# Shaping a nanobody against a conserved Lactobacillaceae protein

The target was a conserved cytosolic protein from Lactobacillaceae, or possibly one domain of it. The site lay across several helices and their neighbouring loops, mixing methionines and tyrosines with charged side chains.

Target sequence: MNNYSYPIFPDWSKEELMDMMALYNAVESAYEDANGVNAEKVVKLYNRFREINPAKMEQKQIDRDFQNISDYSIYKTFQAATKAKTKNIRM

The starting binder was a 122-residue nanobody: QVQLVESGGGLVQAGASLRLSCAASGSTLLLYLGRMGWYRQAPGKQRELVAAIDILDGDTNYADSVKGRFTISRDRAKNMVYLQMNSLKPEDTAVYYCNFRVIFGGRVYESWGQGTQVTVSS

Predicted structure:
């Protein structure tokens, strides 16, 4: 069983941390859950992620860090969600 | 960890209504992220999904056999999930189980309640 720790920035408030955890969970579900994940949920959480981390360098760092530990891409999941023709997406 | 306690089952006549409740407790983070739902199992049959709800965004899904008759809802403040079952049929007779499931850090966390019997007489 592969366990990993999510990327966490100490600057995040408690609410921001919870919202980042929700994004990570949604991306994991897109890759791991047979039913996938709700596309609208992914888009909303990604937009929140950009609000929490407005610098593009931070956004790219978080995506790289998450992909290094999980093998999953936040950005590609977001892209799939914006192009979704079904309620749920799977990666 | 997440623990689940169901209530609200019983014996009713066809056409009646029942409301099932599921109280969840445990990890605040897992409960924030999780998906909860109801499964049912009739004698001699496999357990099947009835309805599920995403705790964070309220998104729902239903088995075709219950659409239009059953409604799942949640109260995030109380960590409660409800199943309103209207227009009950004898075919709805089963043990109903509350379920919690979430993927977190590459692991699946899943919990089940003890089950509550629903019996619908014709």
């Amino acid at each position: 069983m592969n366990n990993y720790s999510y990327p966490i920035f100490p600057d995040w408030s408690k609410e921001e941390l919870m919202d980042m955890m929700a994004l990570y969970n949604a991306v994991e579900s897109a890759y791991e859950d047979a039913n996938g994940v709700n596309a609208e949920k992914v888009v909303k959480l990604y937009n929140r992620f950009r609000e929490i981390n407005p610098a593009k360098m931070e956004q790219k760092q978080i995506d790289r860090d998450f992909q290094n530990i999980s093998d999953y891409s936040i950005y590609k999941t977001f892209q799939a969600a914006t192009k979704a023709k079904t309620k749920n997406i799977r990666m | 960890q997440v623990q689940l306690v169901e209530s609200g089952g019983g014996l009713v006549q066809a056409g009646a209504s029942l409301r099932l409740s599921c109280a969840a407790s445990g990890s605040t983070l897992l409960l924030y992220l999780g998906r909860m739902g109801w499964y049912r199992q009739a004698p001699g049959k496999q357990r099947e999904l009835v309805a599920a709800i995403d705790i964070l965004d309220g998104d729902t899904n239903y088995a075709d056999s219950v659409k239009g008759r059953f409604t799942i809802s949640r109260d995030r403040a109380k960590n409660m999930v409800y199943l309103q079952m209207n227009s009950l049929k004898p075919e709805d007779t089963a043990v109903y189980y509350c379920n919690f499931r979430v993927i977190f850090g590459g692991r699946v966390y899943e919990s089940w309640g003890q089950g509550t019997q629903v019996t619908v007489s014709s």

Numbering runs sequentially along each chain, with no antibody scheme applied. None of these binders was made or assayed, so every structure and binding effect is a prediction. Each mutant was built from, and compared with, the incumbent, the best design up to that point.

## CDR3 and the target's N-terminal loop

The interaction made by the G106L mutant was predicted to lose strength against the incumbent. The backbone of this CDR3 glycine had hydrogen-bonded to target Y4 and E28. Leucine packed against Y4, E28 and Y72 but gave up the Y4 bond, and binder I103 and R107 lost packing too. The added bulk apparently did not repay these losses.

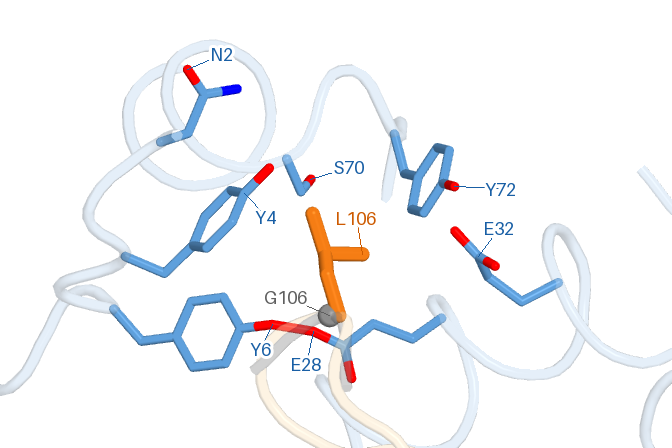
G106L near target Y4, E28 and Y72, with the old side chain gray, the new one orange and target residues blue. Throughout, dashed lines are the polar contacts of just the one model drawn; some don't hold up in repeat predictions, and the text doesn't count them.

For F104L, predicted affinity was similar to the incumbent's. Phenylalanine had rested against target Y6 and M21, whereas leucine reached only Y6. A smaller hydrophobic side chain seemed sufficient here, but phenylalanine stayed.

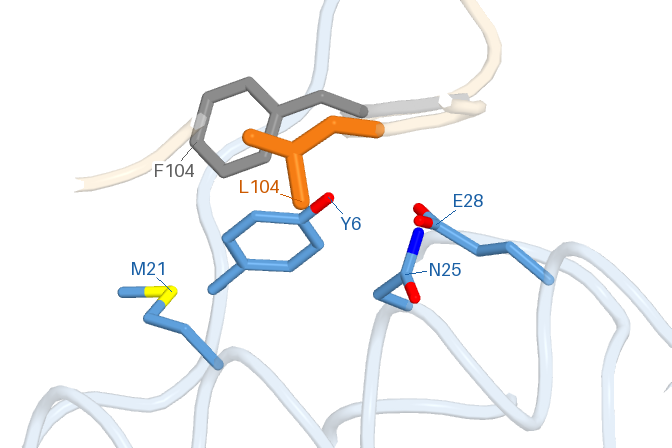
F104L beside target Y6 and M21.

Under R101H, modelled affinity held steady. The arginine had no stable contact with the target, and histidine only grazed target D33, while binder R107 let go of target M1. Position 101 probably contributed little with either residue, and the change was not kept.

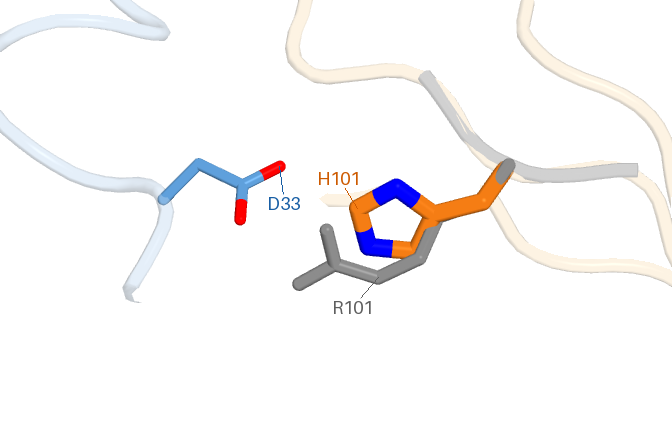
R101H near target D33.

The G105L mutant was expected to match the incumbent's binding strength. Glycine had made backbone hydrogen bonds to target Y4, Y6 and E28. Leucine kept only the E28 bond and packed on both tyrosines, while binder F104 lost its packing on Y6, as did R107 on target N3. Gains and losses seemed to cancel, so glycine remained.

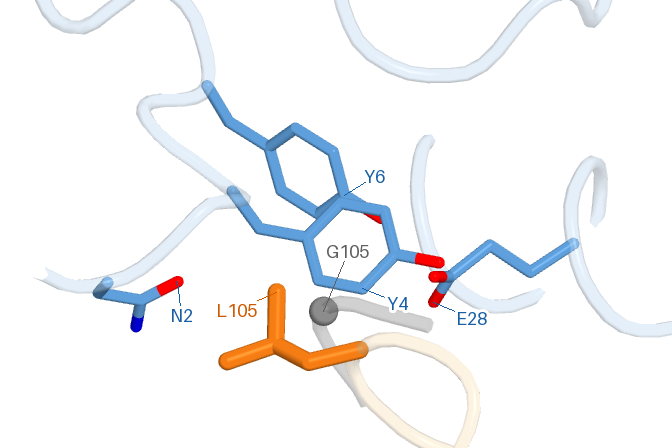
G105L among target Y4, Y6 and E28.

## CDR1 and CDR2 along the helices

For Y32D, predicted affinity was far lower than the incumbent's. This CDR1 tyrosine had packed on target M18 and hydrogen-bonded to target D19. With aspartate, no reliable bound arrangement emerged, so its contacts could not be read. Removing the ring and placing a negative charge near D19 plausibly both hurt.

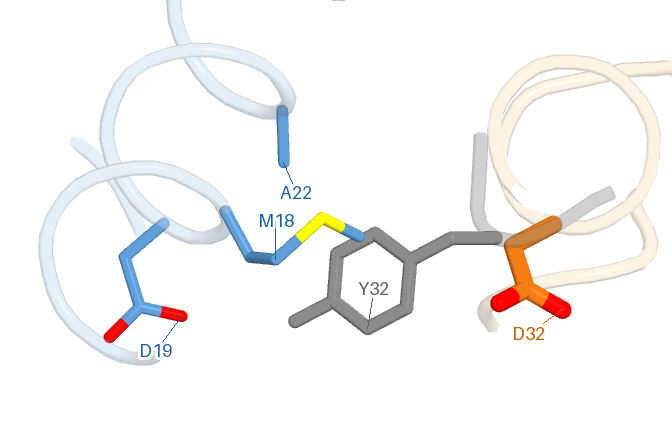
Y32D beside target M18, D19 and A22.

Under L56Q, computed affinity went down. The CDR2 leucine had only brushed target A22, K41 and L45, and glutamine brushed just A22 and K41. Such light contacts explained little, although a polar amide may have suited this partly hydrophobic spot less well.

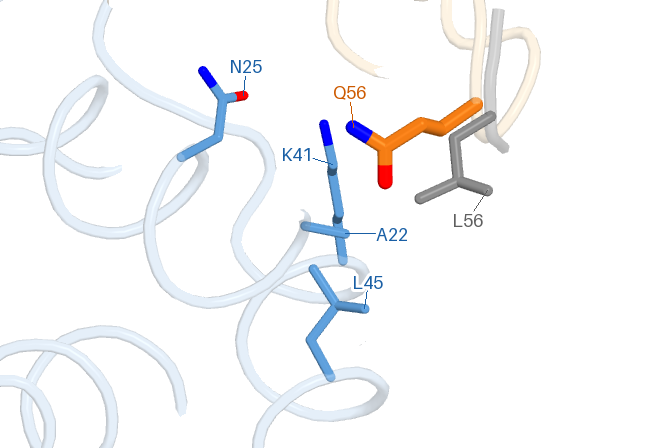
L56Q near target A22, K41 and L45.

The D59K mutant was predicted to bind more weakly than the incumbent. Aspartate had hydrogen-bonded to target N38 and formed a salt bridge with target K87. Lysine packed on N38 and paired with target E40 instead. The new bridge apparently did not replace the old interactions, perhaps because it brought a positive charge close to K87.

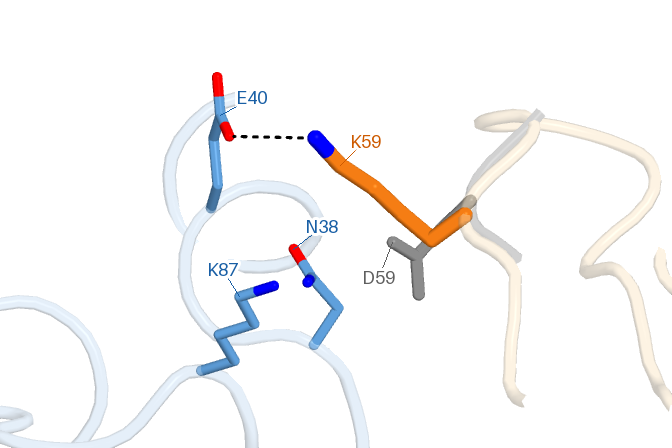
D59K among target N38, E40 and K87.

With Y32H, predicted affinity was about the same as the incumbent's. Histidine kept the packing on target M18 without tyrosine's bond to D19, and binder G106 and R107 lost contacts with target Y4 and M1, respectively. Set beside Y32D, this suggested that a ring against M18 mattered more than the hydrogen bond. Tyrosine was retained.

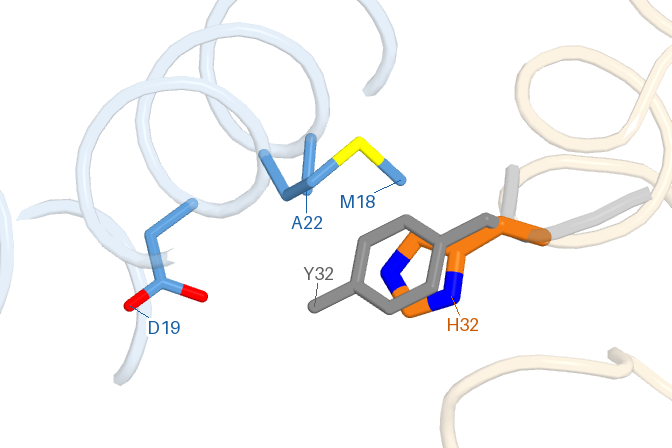
Y32H beside target M18 and D19.

Under L29H/D57N, modelled affinity fell sharply. Binder L29 in CDR1 had packed on target M18 and M21, and D57 in CDR2 had lain against target K41. The mutant could not be placed with confidence. A polar histidine may have suited the methionines poorly, but its effect could not be separated from the loss of charge at 57.

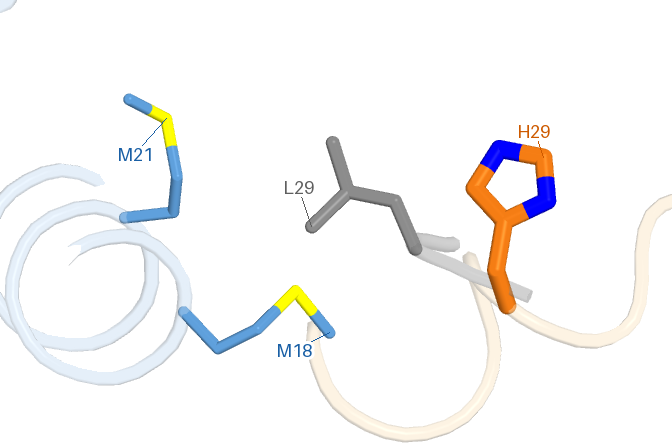
L29H, with the mutant laid onto the earlier design's pose, beside target M18 and M21.

The interaction made by D54I was predicted to lose much of its strength. This CDR2 aspartate had formed a salt bridge with target K41, and the isoleucine mutant yielded no trustworthy complex. A branched hydrocarbon cannot pair with a lysine's charge, so the bridge was probably an important anchor.

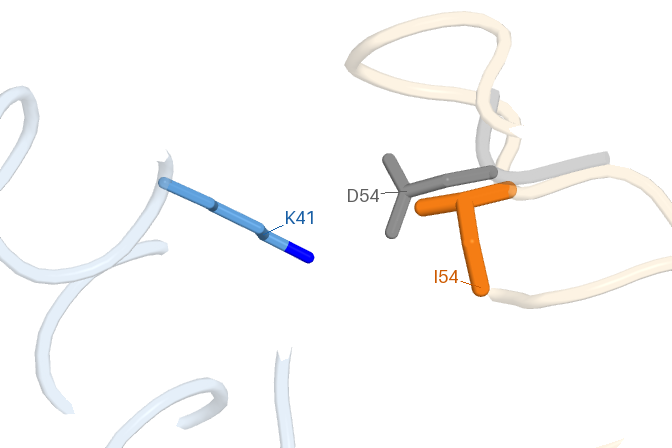
D54I next to target K41.

For L29W/Y32W, expected affinity was much lower than the incumbent's. The original residues had together covered target M18, with L29 also touching M21 and Y32 bonding to D19. The mutant's placement was too uncertain to interpret. Two tryptophans may have crowded the helix, though neither was tried alone.

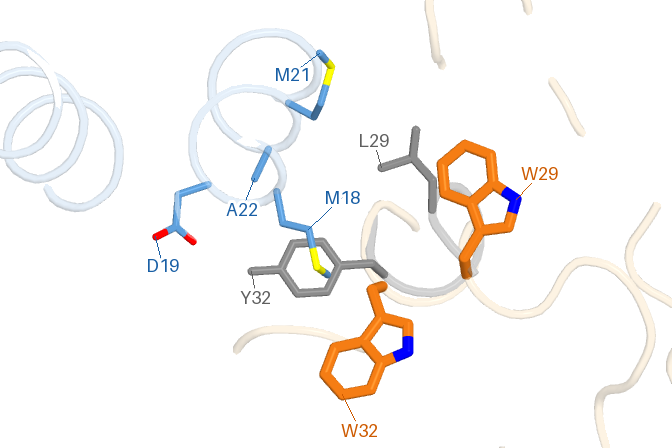
L29W/Y32W over target M18, D19, M21 and A22.

Under D59S, predicted affinity dropped. Serine barely reached target N38 and K87, where aspartate had made its hydrogen bond and salt bridge. With both a positive and a small neutral replacement faring worse, the carboxylate itself appeared useful.

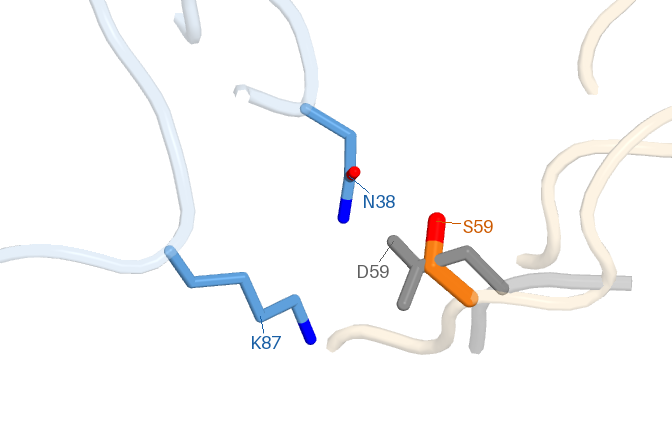
D59S near target N38 and K87.

The L33A mutant was predicted to bind far more weakly than the incumbent. This CDR1 leucine had packed on target M21, A22 and N25, and the alanine mutant found no convincing pose. A lone methyl group was probably too short to cover that face of the helix.

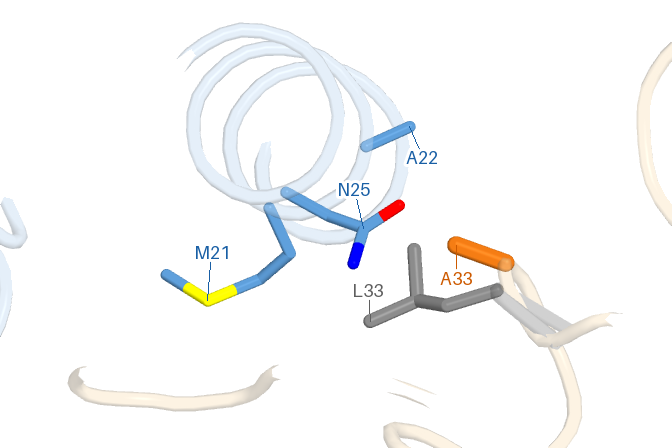
L33A facing target M21, A22 and N25.

For L33M, predicted affinity was higher than the incumbent's. Methionine touched the same target residues as leucine, M21, A22 and N25, so the contacts alone did not explain the gain. Its longer, flexible chain may have fitted the surface more closely, consistent with the cost of shortening it to alanine. The L33M mutant became the incumbent.

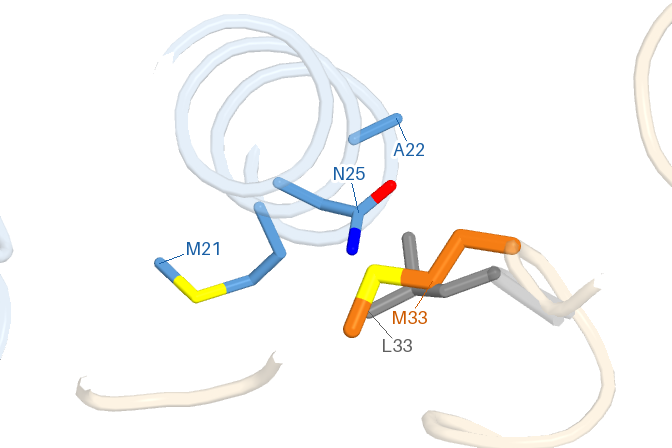
L33M facing target M21, A22 and N25.

## The E28 and K41 surroundings

Under G106K/R107Q, modelled affinity went up. Lysine kept glycine's backbone bond to target E28 but not the one to Y4. It also packed on target Y4, E32, S70 and Y72 and hydrogen-bonded to the backbone of S70. Glutamine made no lasting contact where arginine had touched target N3, and binder F104 gained packing on target M21.

Unlike the leucine tried earlier, lysine offered a polar, positive tip, which plausibly suited these acidic surroundings. Neither change was isolated, however, so the gain belonged to the pair, and both were carried forward.

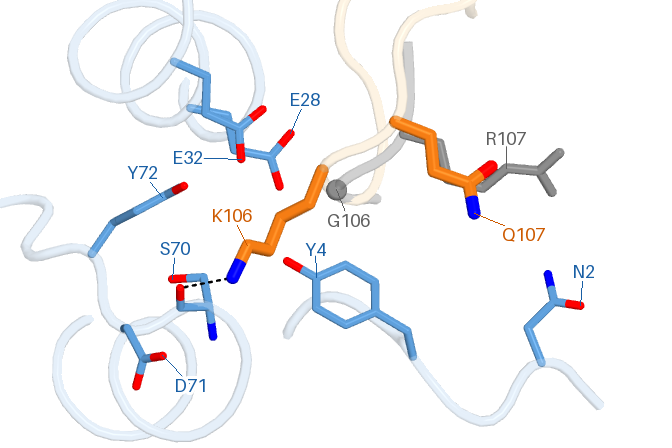
G106K/R107Q near target Y4, E28, E32, S70 and Y72.

The G105F mutant was predicted to keep the strength of the new incumbent. Phenylalanine packed on target S5 and Y6, retaining glycine's backbone bond to E28 but not to Y6. Meanwhile, binder K106 lost its packing on target Y4 and E32. As with leucine at 105, extra bulk seemed to trade one contact for another, and glycine stayed.

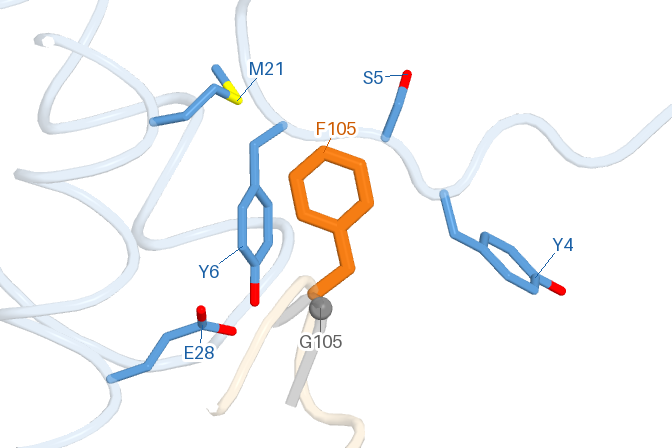
G105F beside target S5, Y6 and E28.

For D54W/G105W, computed affinity was far below the incumbent's. Tryptophan at 54 only skimmed target K41, losing aspartate's packing and salt bridge. Tryptophan at 105 packed on target Y6 and M21 and kept the backbone bond to E28, but not to Y6. Binder D59 gained packing on target K87, while I103 and F104 lost theirs on target D33 and Y6. The earlier D54I result made the missing bridge the likelier cause, although G105W may have contributed.

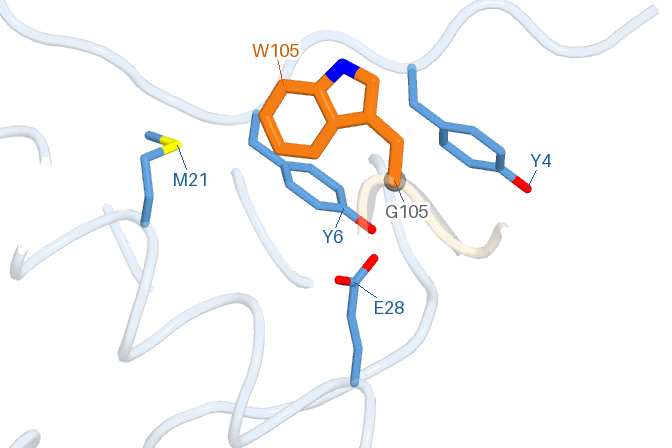
G105W beside target Y4, Y6, M21 and E28.

Under D57F, predicted affinity rose. Aspartate had packed on target K41 without forming a salt bridge. Phenylalanine spread across target N38, E40, K41 and K44, although binder L56 lost its contact with target L45. Lysine and glutamate have hydrocarbon stems beneath their charged tips, and these probably gave the ring a surface to rest on. Removing a negative charge near E40 may also have helped. D57F joined the incumbent.

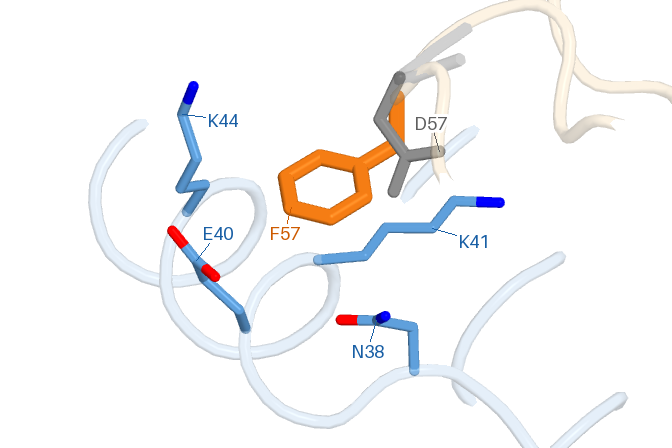
D57F against target N38, E40, K41 and K44.

## CDR1 at M18

The interaction made by T28L/Y32E was predicted to be much weaker than the incumbent's. Binder T28 had scarcely touched target M18, and leucine made no consistent contact. Glutamate at 32 still packed on M18 but lost tyrosine's contact with target A22 and its hydrogen bond to D19. As with Y32D, an acid near D19 was a likely liability, though the two changes could not be judged separately. Neither was kept.

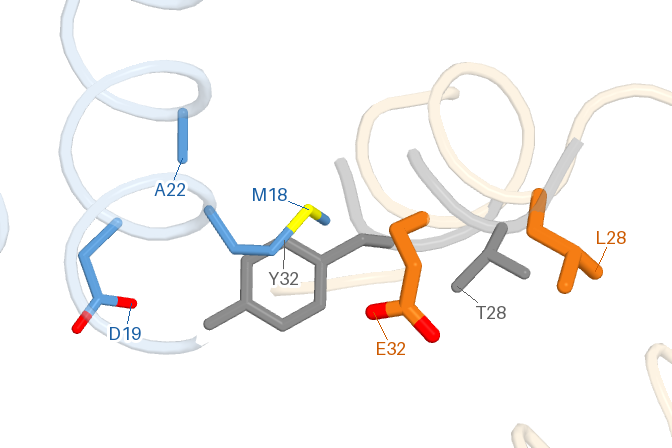
T28L/Y32E near target M18, D19 and A22.

## What the target wants

The best design carried L33M, D57F, G106K and R107Q. It was predicted to bind far better than the starting nanobody, with a confidently modelled interface.

Its sequence was: QVQLVESGGGLVQAGASLRLSCAASGSTLLLYMGRMGWYRQAPGKQRELVAAIDILFGDTNYADSVKGRFTISRDRAKNMVYLQMNSLKPEDTAVYYCNFRVIFGKQVYESWGQGTQVTVSS

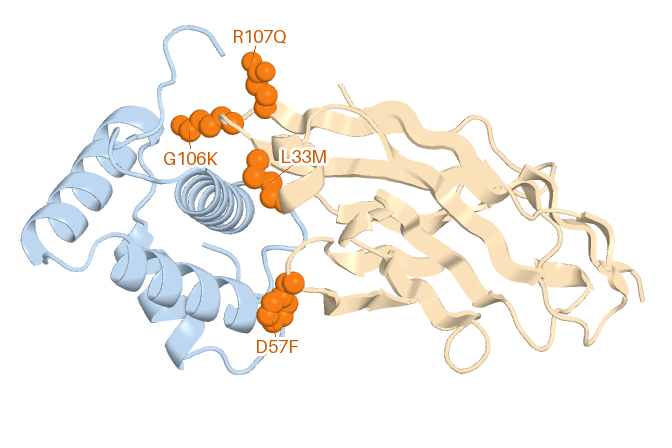
The whole final complex, with the target pale blue, the binder pale orange and side chains that differ from the start shown as orange spheres.

Along the target helix from M18 to N25, the predictions favored hydrophobic cover from CDR1: leucine at binder 29, a tyrosine or histidine ring at 32, and methionine at 33. Around target K41, they favored aspartate at binder 54 for the salt bridge, leucine at 56, and phenylalanine at 57. Aspartate was preferred at 59, although in the best design it only packed on target N38, with the T60 backbone bonding to target K87.

In CDR3, the modelled interface relied on backbone hydrogen bonds from I103 to target N25 and from G105 to target Y6 and E28. Position 104 accepted phenylalanine or leucine, and enlarging 105 brought no gain. Lysine at 106, reaching target S70 and Y72, was favored together with glutamine at 107.

The predictions argued against an acid at binder 32, shortening 33 to alanine, replacing the aspartates at 54 or 59, glutamine at 56, and leucine at 106. They also disfavored tryptophans at both 29 and 32, and the L29H/D57N pair.